The target is a thioredoxin family protein from Demequina, and the sequence used here may be just one domain of it. The site combines a helical stretch, carrying both charged and hydrophobic side chains, with neighboring strands and loops.

The target sequence: MAPRVSLLVRAGCHLCADARALVEQECATADVDWREVDVDAHERLAERFGDEVPVVIVDQQVVGFWRIDPARLRAALQAGPGSVHA

The starting binder, a nanobody: QVKLQESGGGLVQPGGSLRLSCASSVPLFRLLFMGWYRQAPGKQRELVAGIASNGRTIYADSVKGRFTISRDDAKNTVFLQMNSLTTEDTAVYYCNALRLTATGAEDYWGQGTQVTVSS

Here is the predicted structure of the unmutated complex.
């Protein structure tokens, strides 16, 4: 199973360092595992996300791209894994 | 076993419309990143449209404004509405489902449905 949080990145990505720092800080605070994914390691990821890196995905849902909103990331972490019910 | 099954292809005149459907038996459909790709004879397969689990969409520049991707999570189905078709849209259209895994990603392909735009 994937960690709850994936940060999608690409070589030469100017915004990725800021996104990485944010994800690391917010995941540590929430006690949630995360990982970094190079979009160029999988052809579909490069096609679907390559122009939007950095992309933060929580529980298989895109939470943000480029400049990530910390409040939106925190809300997604608090919502719990794998479920979006009304 | 076939995990994704496309339907709705066929022959249509330029300017016409078609709606493609893709039924999925891949588990946890609501968490999948769904997409449509196409491949014309002698050309590379290309992404046409994608839709994330949260409804966020992307489109190839060549189809923006003419094609609409949508999903119905209750029916485990993704759709592609294709309007204002031209002969350049002639291709086999493939449904793709993508999920993130512990080591990267995995994806599934349908068998494809032929769309032919010809007068």
């Amino acid at each position: 199973m994937a960690p709850r949080v994936s940060l999608l990145v690409r070589a030469g990505c100017h915004l990725c360092a800021d996104a990485r720092a944010l994800v690391e800080q917010e995941c540590a605070t929430a006690d949630v595992d995360w990982r970094e994914v190079d979009v160029d390691a999988h052809e579909r990821l490069a096609e679907r996300f390559g122009d939007e890196v950095p992309v933060v995905i929580v529980d298989q849902q895109v939470v943000g791209f480029w400049r990530i909103d910390p409040a939106r990331l925190r809300a997604a972490l608090q919502a719990g894994p794998g479920s979006v019910h009304a | 076993q076939v995990k994704l099954q496309e339907s709705g292809g066929g022959l249509v005149q330029p300017g016409g419309s078609l709606r493609l459907s893709c039924a999925s038996s891949v588990p946890l459909f609501r968490l999948l990143f769904m997409g449509w790709y196409r491949q014309a004879p002698g050309k590379q397969r290309e992404l046409v449209a994608g839709i994330a689990s949260n409804g966020r969409t992307i489109y190839a520049d060549s189809v923006k404004g003419r094609f609409t991707i949508s999903r119905d999570d209750a029916k485990n189905t993704v759709f592609l509405q294709m309007n204002s078709l031209t002969t350049e849209d002639t291709a086999v259209y493939y449904c793709n489902a993508l999920r993130l895994t512990a080591t990267g990603a995995e994806d599934y392909w349908g068998q494809g449905t032929q769309v032919t735009v010809s007068s």

Residues are numbered sequentially along each chain, not by an antibody scheme. All structures and effects on binding are computed, and none has been tested in the lab. Each mutant is made from the best design so far, called the reference, and compared with it.

What does S53->L do in the nanobody's CDR2? The change is predicted to be neutral. Serine hydrogen-bonds to the backbone of target Q60, whereas leucine rests against target Q61, and binder L32 picks up contact with Q60. The added packing may offset the lost bond. The reference keeps its serine.

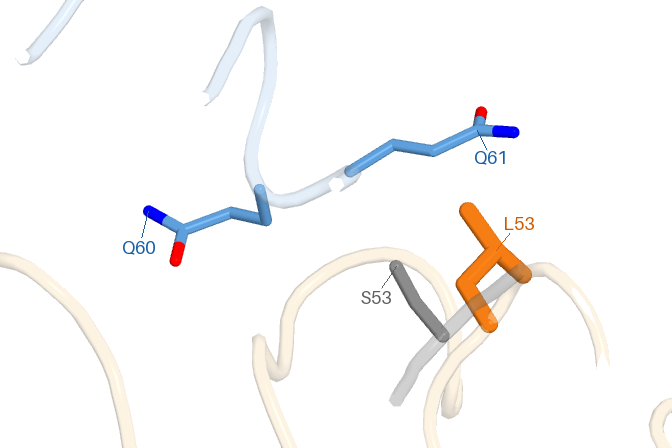
S53->L beside target Q60 and Q61, with the old side chain gray, the new one orange and target residues blue. In every panel, a dashed line is a polar contact in that particular model; the text counts only contacts that most of the models share.

How does F29->R fare in CDR1? Computed binding goes up, and this mutant becomes the reference. The phenylalanine has no steady contact with the target, while arginine makes a backbone hydrogen bond to target Q61. Binder R56 also gains packing against target E52. Since the new bond involves the backbone, the benefit may come from how the loop sits more than from the charge.

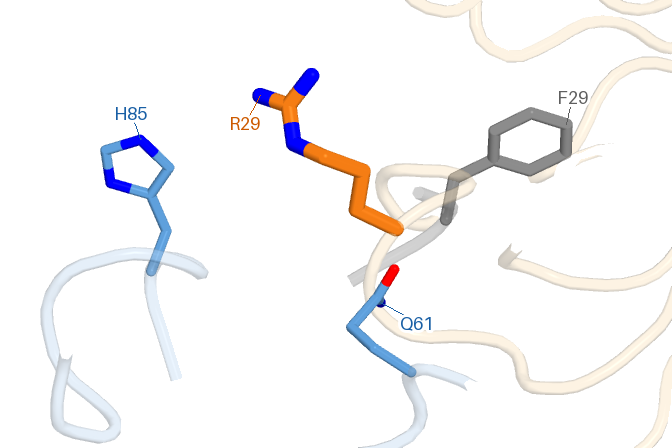
F29->R near target Q61 and H85, with the old binder laid onto the new pose.

What about I51->Y + A105->S + D107->Q? The combination is predicted to diminish binding sharply, and the model no longer places the nanobody with confidence. In the reference, I51 in CDR2 has no stable target contact. In CDR3, A105 nestles against target H42 and L45 and makes a backbone hydrogen bond to H42, while D107 forms a salt bridge with target R44. Glutamine lacks the charge for that bridge, but this mutant cannot tell us which change is responsible.

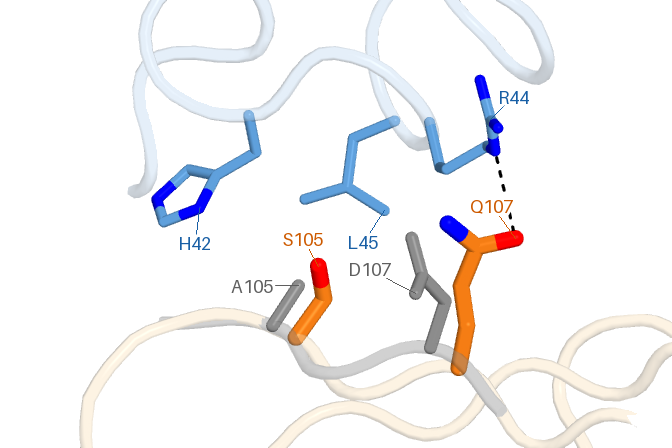
D107->Q and A105->S with target H42, R44 and L45.

Next, what comes of R29->K + L31->F + R99->K? This mutant is inferior by the score. Lysine 29 keeps the backbone bond to target Q61, and positions 31 in CDR1 and 99 in CDR3 only graze target Q60, before and after. Binder F33 and A102 gain contact with target F49 and M1 respectively, while D107 loses its packing on target H42. These shifts offer no clear explanation for the decline.

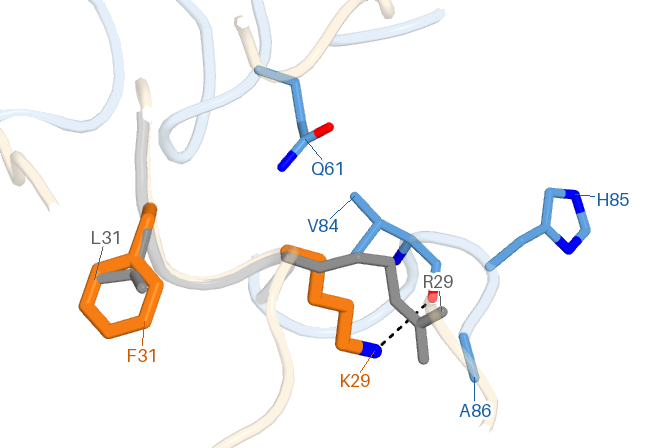
R29->K and L31->F near target Q61, V84, H85 and A86.

What does A105->S do alone? Computed binding goes down steeply, and no reliable pose emerges. Serine adds only a hydroxyl to the methyl group that sits against target H42 and L45. That suggests a snug, nonpolar spot with little tolerance for extra size or polarity. This change could by itself account for the result of the earlier triple mutant that contained it.

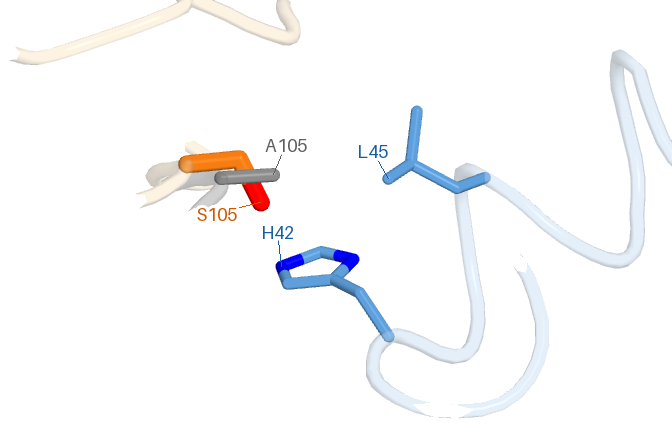
A105->S by target H42 and L45, with the mutant laid onto the reference pose.

And R29->K + T103->G? Together they are predicted to be harmless, with no gain either, so the reference stands. Lysine again preserves the backbone bond to target Q61. In CDR3, T103 only brushes target R35, and glycine makes no steady contact, so there seems to be little to lose there. Binder R56 gives up its packing on target E52 at no apparent net cost.

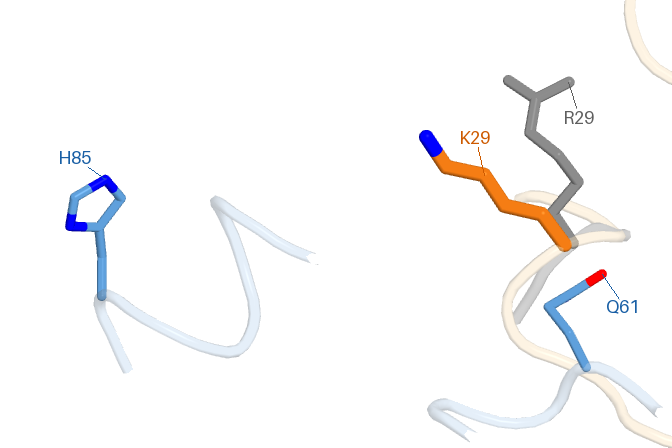
R29->K near target Q61 and H85.

How does CDR3 take T101->A + A105->L? The pair is predicted to be strongly deleterious, leaving the binder's position uncertain. T101 holds target R35 through a backbone hydrogen bond, which alanine could in principle also make. Leucine brings a much larger side chain to the spot against target H42 and L45. Crowding there is plausible given the serine result, although the two changes are not separated.

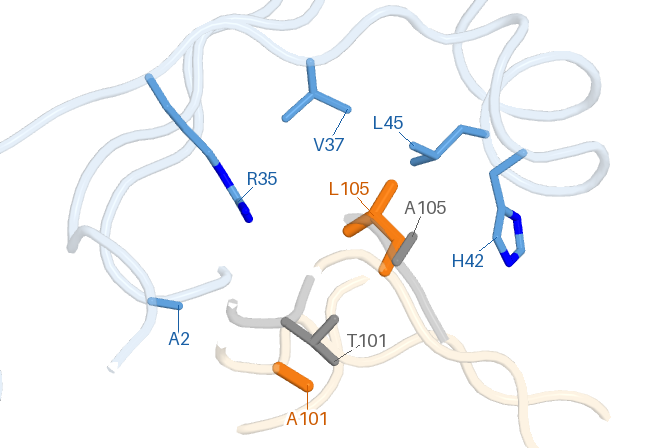
A105->L and T101->A with target A2, R35, V37, H42 and L45, the mutant laid onto the reference pose.

What happens with R30->L + F33->Q + A102->Y? This mutant is far inferior by the score and has no dependable pose. In the reference's CDR1, R30 hardly reaches target Q60 and F33 lies against target R48. In CDR3, A102 packs on target A2 and makes a backbone bond to target R35. Losing the ring at 33 or adding bulk at 102 could each be costly, and neither is tested alone.

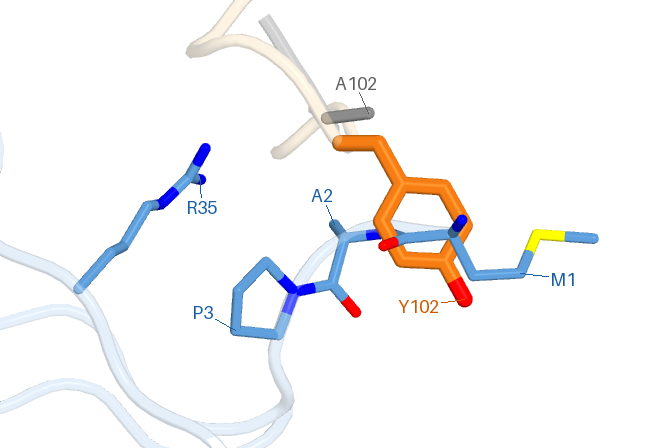
A102->Y near target M1, A2, P3 and R35, with the mutant laid onto the reference pose.

What is the effect of L32->F in CDR1? It is predicted to be very harmful. Leucine packs on the hydrophobic target residues F49 and I57, and phenylalanine keeps those while also reaching target L8, Q60 and V62. Elsewhere, however, binder R29 loses its bond to target Q61, and binder R56 and I58 lose their packing on target E52 and R48. The larger ring probably pushes the surrounding loops out of place, so a residue can touch more of the target while the whole interface fits less well.

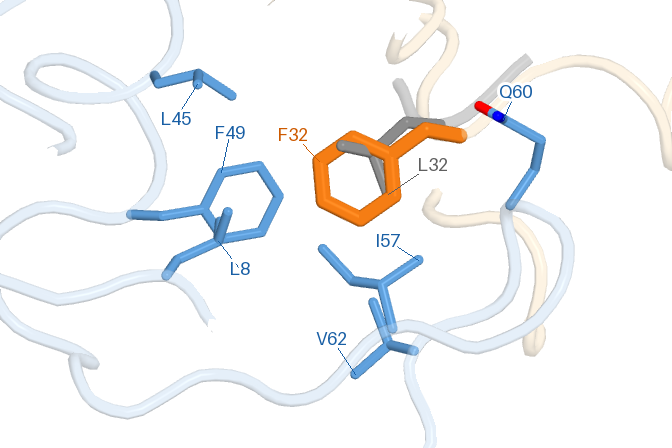
L32->F among target L8, L45, F49, I57, Q60 and V62.

What about reversing a CDR3 charge with E106->K? Computed binding goes down a long way, and the pose becomes uncertain. The glutamate has only a glancing contact with target H42, which does not explain so large an effect.

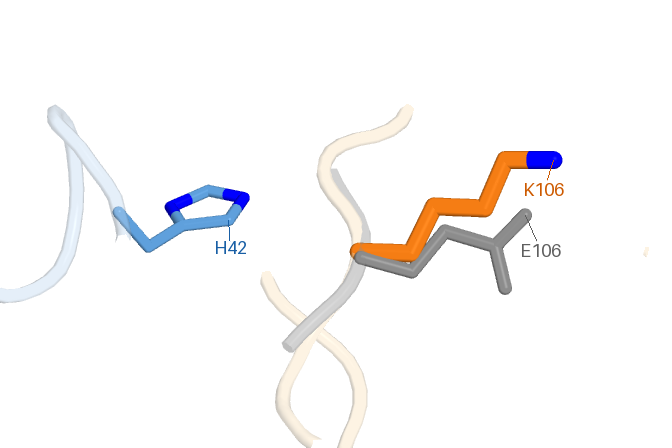
E106->K near target H42, with the mutant laid onto the reference pose.

How does A105->Y + D107->L turn out? The pair is predicted to diminish binding greatly, again without a trustworthy pose. Tyrosine puts a large ring where alanine fits against target H42 and L45, and leucine cannot replace the aspartate's salt bridge to target R44. Either could matter, but serine, leucine and tyrosine at 105 have now all appeared in mutants with this outcome.

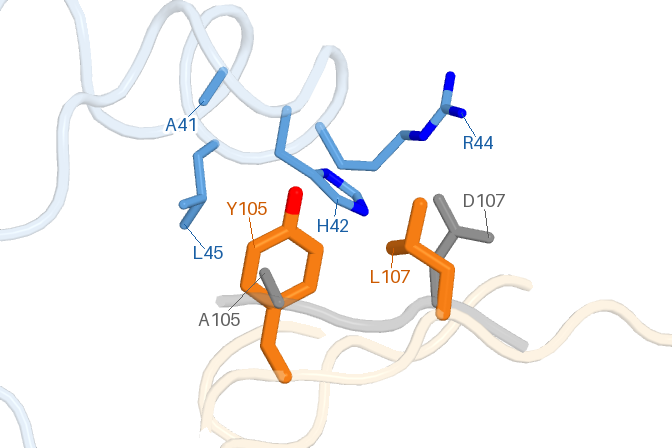
A105->Y and D107->L with target A41, H42, R44 and L45, the mutant laid onto the reference pose.

What follows from S53->V + I58->M + D107->E? Computed binding goes down heavily. Methionine 58 in CDR2 still packs on target R48, and glutamate 107 keeps the salt bridge to target R44, though not the contact with H42. Valine 53 stays against target Q61 but lacks the hydroxyl with which serine now bonds to the backbone of target Q60 and V62. Binder R29 and N54 also lose their contacts with Q61 and V62. A loosened hold on this strand may be the cause, but leucine was tolerated at 53 in the starting design, so the missing hydroxyl may not be the whole story.

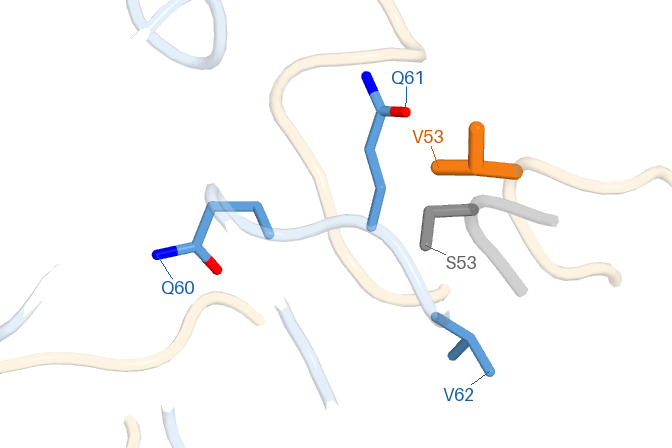
S53->V beside target Q60, Q61 and V62.

What do F33->Y + T101->I bring? They are predicted to boost binding, and both are carried into the new reference. Tyrosine keeps an aromatic ring against target R48, and isoleucine keeps the backbone bond to target R35. Binder A52 gains packing on target F49, while R56 loses its packing on target E52. The fit may be subtly better, but neither change can claim the credit alone.

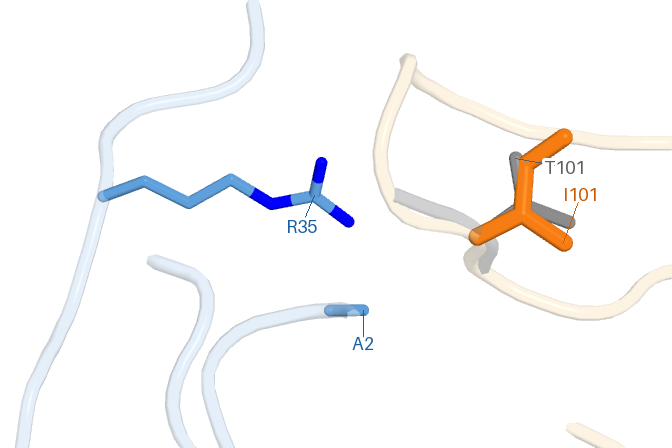
T101->I near target A2 and R35.

How does R29->S + Y33->F + T103->D compare? It is predicted to be deleterious. Serine 29 retains the backbone bond to target Q61, phenylalanine 33 still lies on target R48, and aspartate 103 merely skims target R35 without forming a salt bridge. Binder R99 loses packing on target Q60. With so much preserved, the contacts leave the cause unclear.

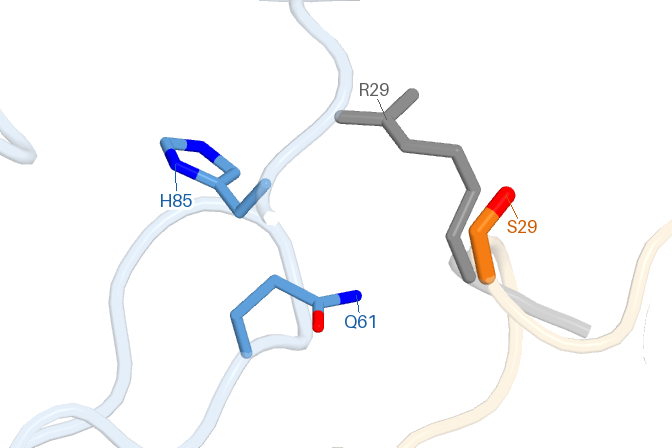
R29->S near target Q61 and H85.

What does G104->R do in CDR3? The mutant is markedly inferior by the score. Glycine makes a backbone hydrogen bond to target R35, whereas arginine has no lasting target contact. Binder I101 loses its own bond to R35, R99 its packing on target Q60, and R56 its backbone bond to target R48. The loop may need glycine's flexibility, and a bulky positive side chain is probably unwelcome near the target's arginine.

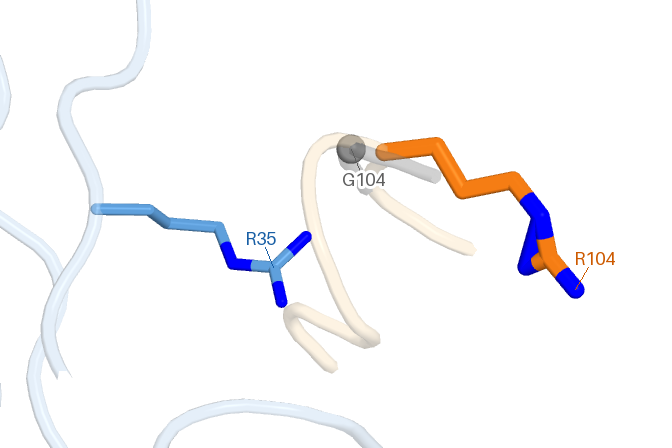
G104->R beside target R35.

What results from L31->I + N54->D + E106->K? The combination is predicted to be beneficial and becomes the reference. Position 31 still only grazes target Q60, aspartate 54 packs on target V62 as asparagine did, and lysine 106 makes no steady contact. Binder R29 gains packing on target V84 and framework L47 on target E47, while R99 loses packing on Q60. The new negative charge at 54 might suit nearby target R48, though no salt bridge appears and no change is isolated. E106->K alone was predicted to be very harmful in an earlier reference, so its effect seems to depend on the surrounding sequence.

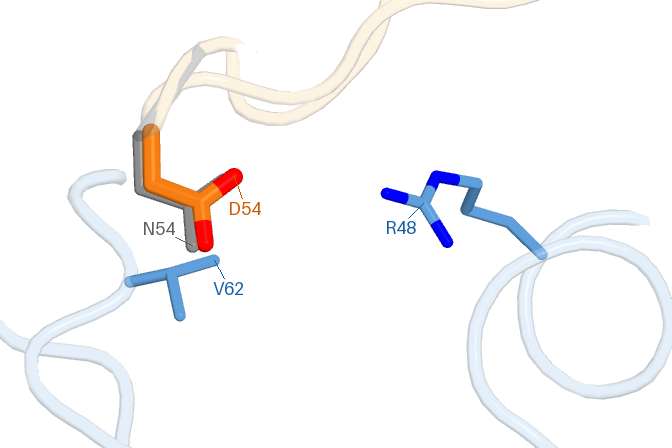
N54->D near target R48 and V62.

This last mutant is the best design overall. It carries F29->R + L31->I + F33->Y + N54->D + T101->I + E106->K, has a confidently modeled interface, and is far superior to the starting nanobody by the score.

The final sequence: QVKLQESGGGLVQPGGSLRLSCASSVPLRRILYMGWYRQAPGKQRELVAGIASDGRTIYADSVKGRFTISRDDAKNTVFLQMNSLTTEDTAVYYCNALRLIATGAKDYWGQGTQVTVSS

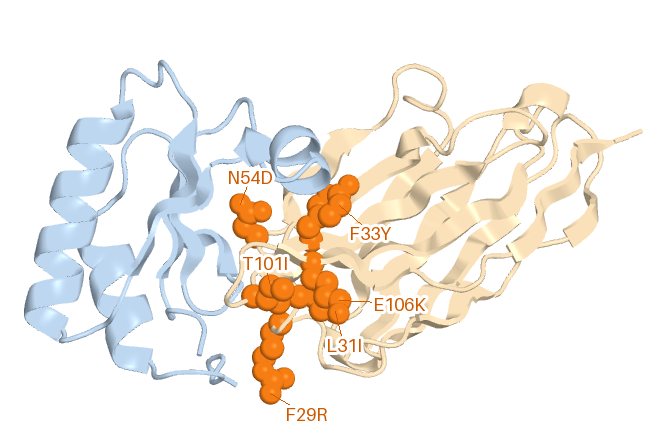
The whole final complex, with the target pale blue, the binder pale orange and side chains that differ from the start as orange spheres.

For this target, the predictions favor modest hydrophobic side chains against the patch formed by L45, F49 and I57: leucine at binder positions 32, 98 and 100, and alanine at 52 and 105. Around the target's charged residues, they favor an aromatic ring at 33 against R48, aspartate at 107 paired with R44, and arginine at 56 paired with E52. Framework Y37 and W109 pack on target R44, and Y37 also hydrogen-bonds to target E47.

Backbone hydrogen bonds tie down the rest. Binder 101, 102 and glycine 104 hold target R35, while arginine 29, serine 53 and leucine 100 hold the target stretch from Q60 to V62. The clearest things to avoid are a ring at 32, arginine at 104 and anything larger than alanine at 105. Removing the charge at 107 or the ring at 33 also looks risky, though each was tried only alongside other changes.